The target is an HMA domain-containing protein from Liquorilactobacillus, or possibly one domain of it: MEQEKVVISGMKCSGCVDKVQNSFQKLAGVSDVKVSLADKQAVFNGHASLAELNTALAGTHYHAEKIID

The starting antibody Fv, numbered sequentially along each chain, was: VH: QVQLVQSGAEVKKPGSSVKVSCKASGGTSIRYFISWVRQAPGQGLEWMGRIDINSGTTNYAQKFQGRVTITADKSTSTAYMELSSLRSEDTAVYYCARSPTGEPALSFSFQYWGQGTLVTVSS VL: DIQMTQSPSSVSASVGDRVTITCRASQGIFDRLAWYQQTPGKAPKLLIYAASILLSGVPSRFSGSGSGTDFTLTISSLQPEDFATYYCQQAFLKPLTFGPGTKVDIK

Predicted structure:
């Protein structure tokens, strides 16, 4: 299963989870986005560059910091 | 080599449904998307939706939301697209197309296509 | 949705001509752009992905360039088998969208 994990800054409450998830779900390159407030991370199937992830977050205070595997 | 073979042409009445099959063979990857793309006579290409074969997750273009259902049967390596409430403007060739999940540069470019299935909707 | 446009809508050309087709996206799509060739009665054939990467087995006379919103497909020396319709497709956001096509006809 191809999964990518990304570190997200700016998430401080449970409401942030839905906003990040909805932003990333717009990307053609991803599916099954799951966001963890506790881990400050999102996990998804597929692929997206850091630049694409941050374009999806444009207009929010959230930022994709790095992709980890 | 990956091959996609679709079910045969269909003639349907307005208000009915059609279900088109797409059988995949060849290749070694078990993780891919199947998309459905249609082309009305003399017109361009229109993406309808896709299924992630690994997770079963579907995404539909908003234009078709509520009318299209995309499914897969892993045991037969077959994907299905069902379009309901057919109208004359749904007359088109319906293609299935495959993209891998593991190669970012190719992920949502359609390297492999079925032969197409003509669906004619007439009263 | 990301709207894709193409120019020209059609072109008449001779064997050996250089043909250039442009594609524009309504917003930035990075390099998430593919080019397809379609002959009548057949499924589209992928030529180029990631704006500029030629698919293995596609003749080297085909090339792609561009990023952001403006993209170009070039055929350096048109061959008889290249008379077809060409489509661009963005792969950045759902729904995936295609350009309206450019028909390349024999002069």
């Amino acid at each position: 299963m191809e999964q990518e994990k990304v570190v997200i800054s700016g998430m401080k409450c449970s409401g942030c989870v839905d906003k990040v998830q909805n932003s990333f779900q717009k990307l053609a390159g991803v599916s099954d986005v799951k966001v963890s407030l506790a881990d400050k991370q999102a996990v998804f199937n597929g692929h997206a560059s850091l630049a694409e992830l941050n374009t999806a977050l444009a207009g929010t205070h959230y930022h994709a910091e790095k992709i980890i595997d | 080599q990956v091959q996609l073979v679709q079910s045969g042409a269909e003639v349907k009445k307005p208000g009915s449904s059609v279900k088109v099959s797409c059988k995949a063979s060849g290749g070694t990857s078990i993780r891919y998307f199947i998309s459905w793309v249609r082309q009305a006579p003399g017109q361009g290409l229109e993406w309808m939706g896709r299924i992630d074969i690994n997770s079963g997750t579907t995404n539909y273009a908003q234009k078709f939301q509520g009318r299209v259902t995309i499914t897969a049967d892993k045991s037969t390596s077959t994907a299905y697209m069902e379009l309901s409430s057919l109208r004359s403007e749904d007359t088109a060739v319906y293609y299935c197309a495959r993209s891998p999940t593991g190669e970012p540069a190719l992920s949502f470019s359609f390297q492999y296509w079925g032969q197409g299935t003509l669906v004619t909707v007439s009263s | 949705d990301i709207q894709m446009t193409q120019s020209p809508s059609s072109v008449s050309a001779s064997v050996g001509d250089r043909v250039t087709i442009t594609c524009r996206a309504s917003q930035g799509i990075f390099d998430r752009l593919a080019w397809y060739q379609q002959t009548p009665g057949k499924a589209p054939k992928l030529l180029i992905y990631a704006a500029s990467i030629l698919l293995s087995g596609v003749p080297s006379r085909f090339s792609g360039s561009g990023s952001g919103t403006d993209f170009t497909l070039t055929i350096s020396s048109l061959q008889p088998e290249d008379f077809a319709t060409y489509y661009c497709q963005q792969a950045f956001l759902k729904p995936l969208t295609f350009g309206p096509g450019t028909k390349v006809d024999i002069k």

All structures and effects on binding described here were computed, not measured, and may be mistaken.

The first design combined VH T101I + VL L96I. VH Thr101, in CDR-H3, had grazed target Gly46 and His47, and VL Leu96, in CDR-L3, had grazed target Ala28. The predicted association was favored over that of the starting Fv, and this design became the parent. VH Ile101 lay loosely against target Glu2, Asn45 and Gly46, while VL Ile96 still only brushed Ala28. Such light contacts did not explain the gain.

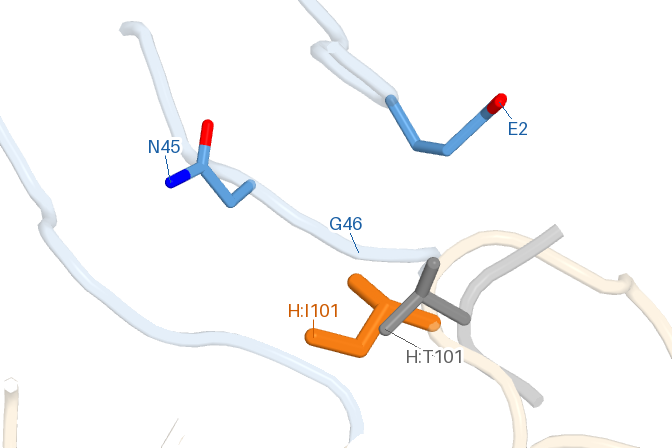
VH T101I near target Glu2, Asn45 and Gly46, with the old side chain gray, the new one orange and target residues blue. In every panel, a dashed line is a polar contact in that particular model; some don't hold up in repeat predictions, and the text doesn't count them.

In VH D52T + VL K94L, the CDR-H2 aspartate had sat near the like charge of target Asp32. The CDR-L3 lysine had hydrogen-bonded to the target backbone at Gln25, Lys26, Leu27 and Val30, and rested against Leu27 and Ala28. In the model, the pair left binding about as tight, and the parent was retained. VL Leu94 kept only the main-chain bond to Lys26 and the Ala28 contact. Relief of repulsion by VH Thr52 may have offset the lost bonds.

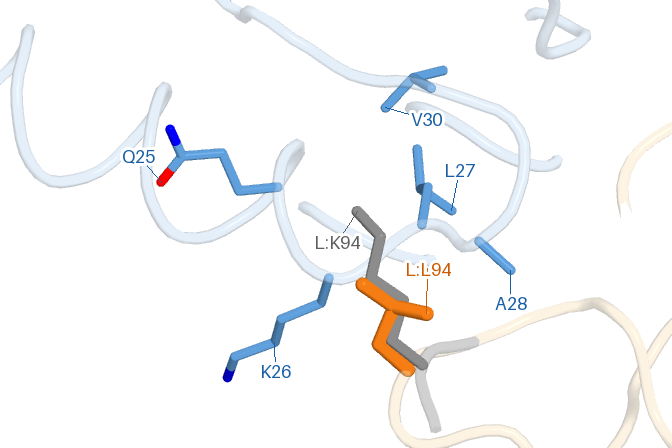
VL K94L beside target Gln25 to Ala28 and Val30.

VH R31N + VL K94L paired the same leucine with the replacement of a CDR-H1 arginine that had skimmed target Glu2 and Asn45. This variant showed essentially unchanged predicted binding. VH Asn31 brushed Glu2, and VH Asp52 gained a hydrogen bond to target Ser31. Since the aspartate was still present, a simpler reading was that the lysine's side-chain bonds contributed little net benefit.

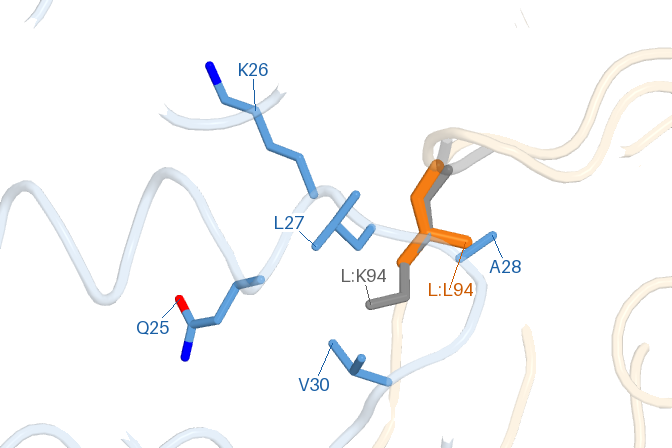
VL K94L with target Gln25 to Ala28 and Val30.

VH R31L + VH I101D altered two residues that both lay lightly against target Glu2 and Asn45. The computed association was on par with the parent's. VH Leu31 settled against target Met1, VH Asp101 had no stable partner, and VH Arg50 lost its bonds to the target backbone. This edge of the interface appeared tolerant of very different side chains.

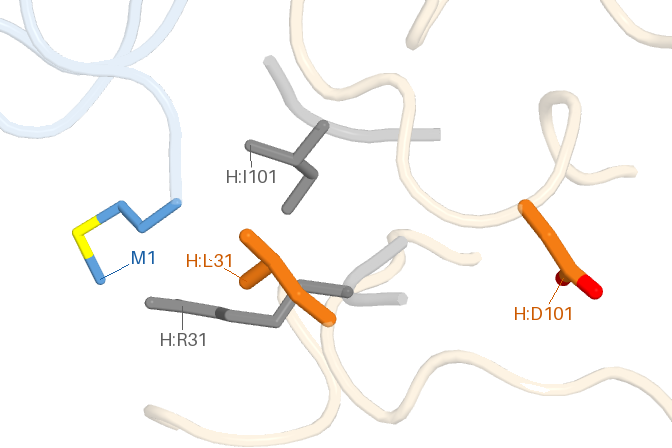
VH R31L + VH I101D with target Met1, the old binder superposed on the new pose.

VH D52T + VH G102S replaced the aspartate near target Asp32 and a CDR-H3 glycine that had grazed target Glu2, Gly46 and His47. The pair was predicted to leave the binder holding less tightly. Yet VH Thr52 hydrogen-bonded to target Ser31, and VH Ser102 met Glu2 and bonded through its backbone to His47. Because D52T had been tolerated earlier, the loop may have needed glycine's conformational freedom.

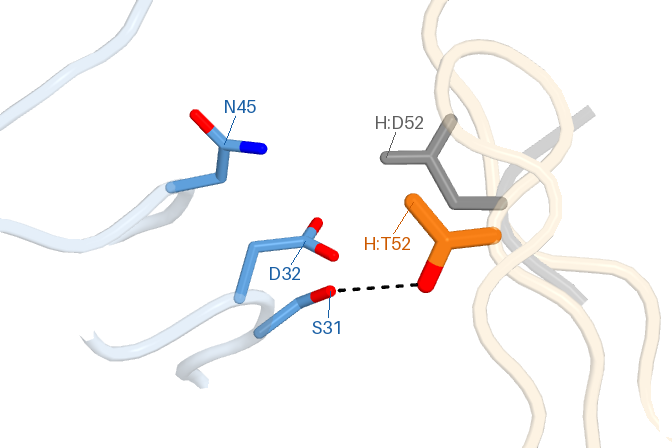
VH D52T near target Ser31, Asp32 and Asn45.

In VH F33Q + VL R32S, the CDR-H1 phenylalanine had rested on target Ser31, and the CDR-L1 arginine had formed a salt bridge with target Glu52. The variant showed much poorer predicted binding. VH Gln33 made no lasting contact, VL Ser32 scarcely reached Glu52, and CDR-H2 lost hydrogen bonds to target Val30 and Asp32. Both chains had plausibly given up an anchor.

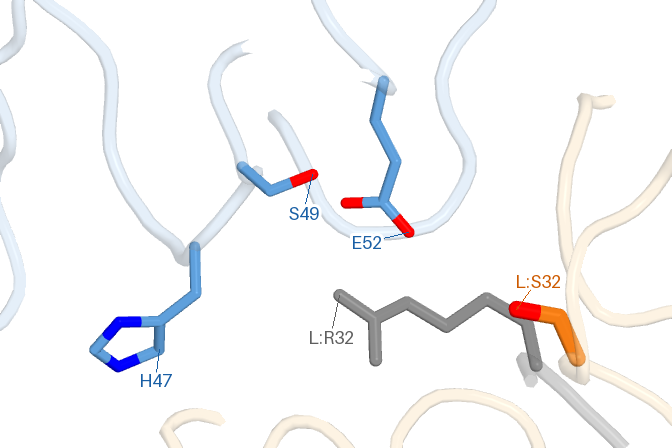
VL R32S near target His47, Ser49 and Glu52.

VH D52N + VL L93E neutralized the aspartate near target Asp32 and replaced a CDR-L3 leucine that lay against target Lys26 and Leu27. The modelled association was strongly disfavored relative to the parent. VH Asn52 hydrogen-bonded to target Ser31 and Asp32, but VL Glu93 made only glancing contacts. Lost nonpolar packing was the likelier cause, and the nearby target lysine offered glutamate no salt bridge.

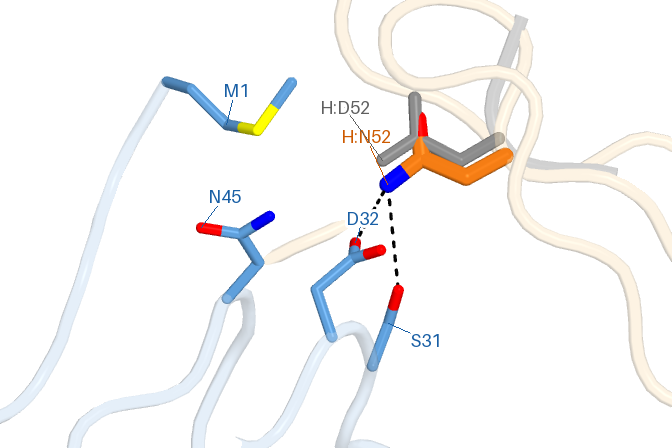
VH D52N among target Met1, Ser31, Asp32 and Asn45.

VH R50V + VL K94D changed two basic residues that bonded to the target backbone, the CDR-H2 arginine at Ala28 and Val30 and the lysine along Gln25 to Val30. Together they left the binder holding far less tightly in the model. VH Val50 lost contact, and VL Asp94 kept only the main-chain bond to Lys26. Backbone carbonyls welcome hydrogen-bond donors, so removing both and adding a negative charge probably suited this loop badly.

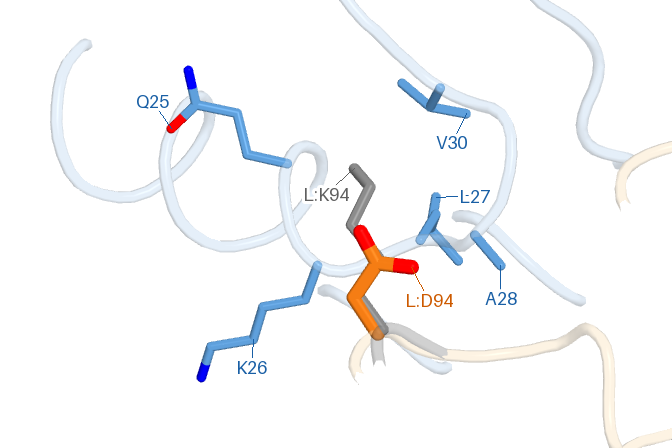
VL K94D facing target Gln25 to Ala28 and Val30.

VH F33Q + VL F30M removed two aromatic rings, one from target Ser31 and the other, in CDR-L1, from the target helix bearing Ala51, Glu52 and Thr55. The variant showed poorer predicted binding. VL Met30 covered the same helix residues, whereas VH Gln33 again lost contact and VH Arg50 lost its backbone bonds. The VH ring may have helped position its neighbors, although the methionine could also have cost something.

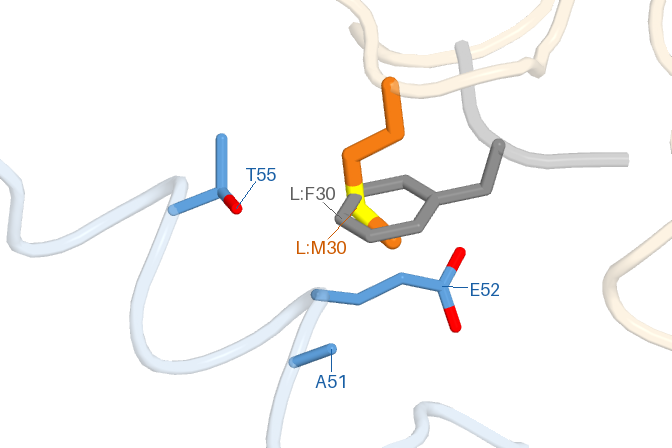
VL F30M against target Ala51, Glu52 and Thr55.

VH R31N + VL R32Y exchanged the peripheral VH arginine and the VL arginine paired with target Glu52. The predicted association was heavily disfavored. VH Asn31 had no steady partner, while VL Tyr32 lay against Glu52 and hydrogen-bonded to it. As R31N had been tolerated before, a neutral hydrogen bond seemed a poor substitute for the salt bridge.

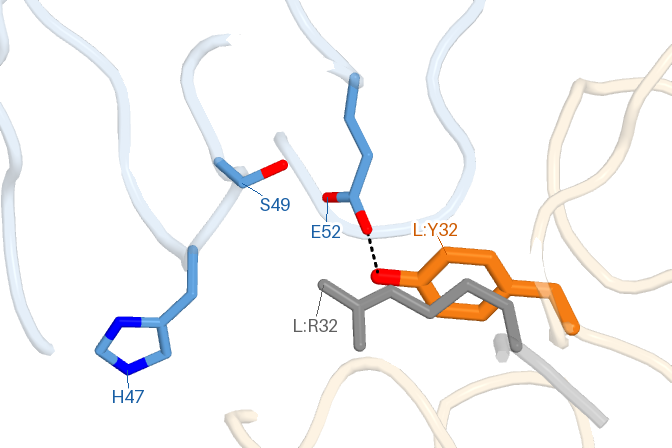
VL R32Y near target His47, Ser49 and Glu52.

VH R31Q + VL K94R revisited the arginine near target Glu2 and the lysine bonded along the target loop. The calculation suggested that the pair left binding looser. VH Gln31 met target Met1 and bonded to the Glu2 backbone, while VL Arg94 retained bonds to Gln25 and Lys26 but not Leu27 or Val30. Since leucine had lost those bonds without penalty, the bulk of the guanidinium group was a more plausible culprit.

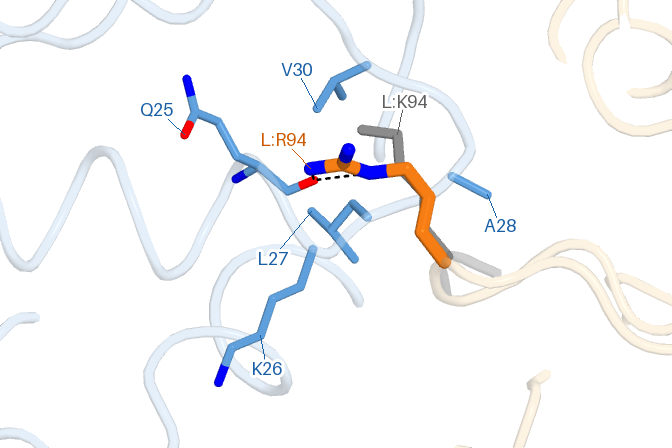
VL K94R beside target Gln25 to Ala28 and Val30.

VH F33Y + VL L93H added polarity to the ring on target Ser31 and replaced the leucine against target Lys26 and Leu27. The variant showed much poorer computed binding. VL His93 kept both contacts, but VH Tyr33 only brushed Ser31, and VH Ser55 lost its bond to target Asp32. Either position, or both, may have preferred a purely nonpolar side chain.

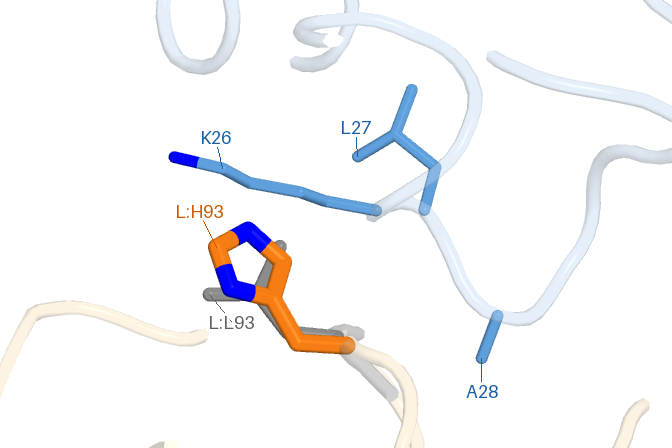
VL L93H against target Lys26, Leu27 and Ala28.

VL A91V + VL K94L enlarged a CDR-L3 alanine that had grazed target Ala28 and Gly29, and again replaced the backbone-bonding lysine. The predicted association was on par with the parent's. VL Val91 brushed Ala28, VL Leu94 behaved as before, and VH Arg31 gained a salt bridge to target Asp32. Position 91 apparently had room for more than a methyl group.

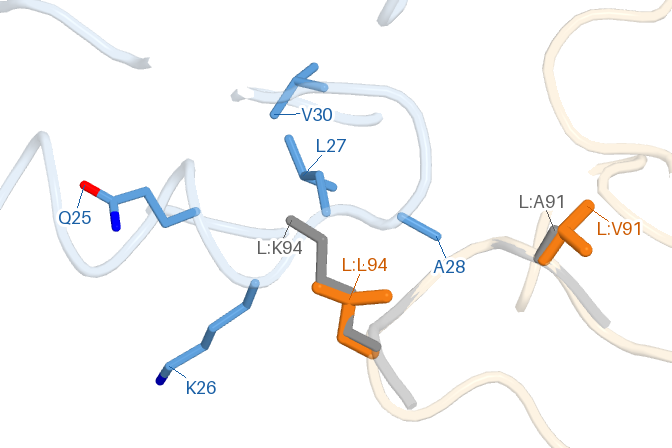
VL K94L + VL A91V beside target Gln25 to Ala28 and Val30.

VH I101Y + VL I96L replaced the parent's two new isoleucines, one lightly touching target Glu2, Asn45 and Gly46, the other Ala28. In the model, this left the binder attached less tightly. VH Tyr101 lay on Gly46 and made a backbone bond to target His47, while the restored VL Leu96 grazed Ala28. The contacts gave no explanation, although the tolerance of aspartate at VH 101 hinted that VL Ile96 mattered more.

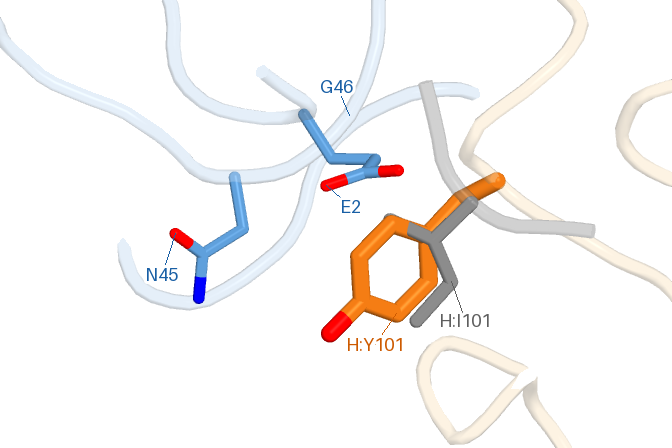
VH I101Y near target Glu2, Asn45 and Gly46.

VH N54S + VL A91L changed a CDR-H2 asparagine with no stable target contact and the alanine beside target Ala28 and Gly29. The variant showed better predicted binding and became the parent. VH Ser54 stayed clear of the target and VL Leu91 only brushed Ala28, but VL Ile96 now sat firmly against Ala28, and VH Asp52 bonded to target Ser31. The benefit was probably indirect, and could have come from either mutation.

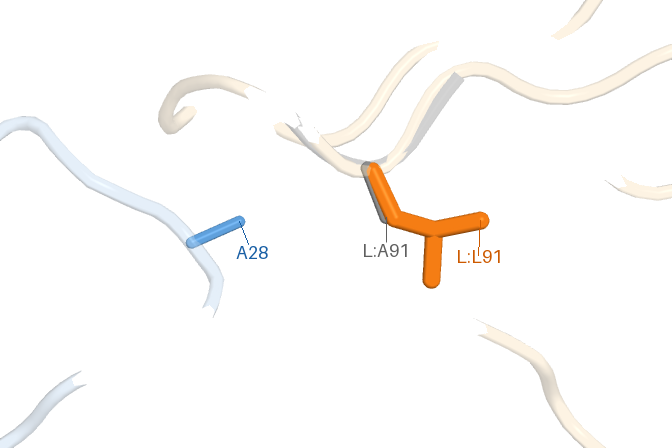
VL A91L next to target Ala28.

VL R32H + VL I96V replaced the arginine bridging to target Glu52 and shortened the isoleucine against target Ala28. The predicted association was disfavored relative to the new parent, which was retained. VL His32 touched and hydrogen-bonded to Glu52 without forming a salt bridge, and VL Val96 fell back to a glancing contact. Both losses plausibly contributed.

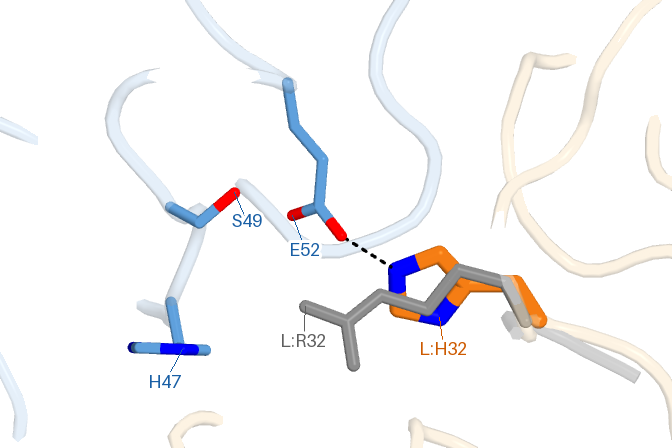
VL R32H near target His47, Ser49 and Glu52.

The best design overall carried VH N54S + VH T101I + VL A91L + VL L96I. It was predicted to bind far better than the starting Fv, through a confidently modelled interface, and its sequence was: VH: QVQLVQSGAEVKKPGSSVKVSCKASGGTSIRYFISWVRQAPGQGLEWMGRIDISSGTTNYAQKFQGRVTITADKSTSTAYMELSSLRSEDTAVYYCARSPIGEPALSFSFQYWGQGTLVTVSS VL: DIQMTQSPSSVSASVGDRVTITCRASQGIFDRLAWYQQTPGKAPKLLIYAASILLSGVPSRFSGSGSGTDFTLTISSLQPEDFATYYCQQLFLKPITFGPGTKVDIK

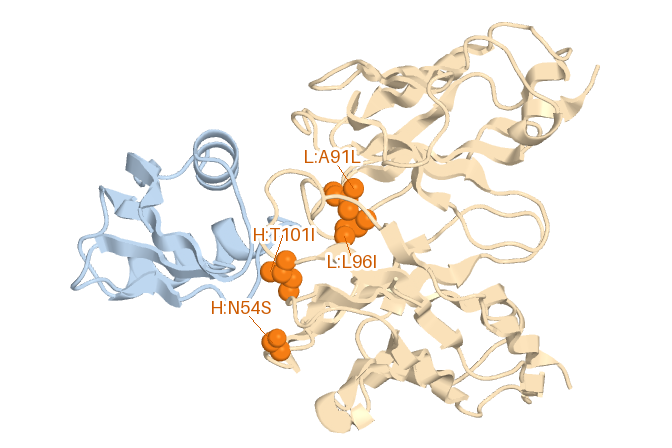
The final complex, with the target pale blue, the binder pale orange and side chains that differ from the start as orange spheres.

The predictions favored a binder that gripped the target from Gln25 to Asp32 and along the helix bearing Glu52. At the helix, they favored arginine at VL 32 for the salt bridge, with VL Phe30 and Phe92 packed alongside. Around target Lys26 to Ala28, they favored nonpolar side chains: VL Leu93, Ile96 and perhaps Leu91. VL 94 accepted lysine or leucine, both preserving the main-chain bond to target Lys26. In VH, Arg50 bonded to the target backbone, Phe33 covered Ser31, the hydroxyls of Ser55 and Thr57 engaged Asp32, and Pro104 and Phe108 met His47, while positions 31 and 101 tolerated several substitutions.

Because mutations came in pairs, individual effects remained inferences. With that caution, the predictions argued against losing the VL 32 charge, adding polarity at VH 33 or VL 93, replacing VH Gly102, and placing aspartate or arginine at VL 94. They favored modest changes that kept the existing anchors, since new hydrogen bonds alone were no reliable sign of improvement.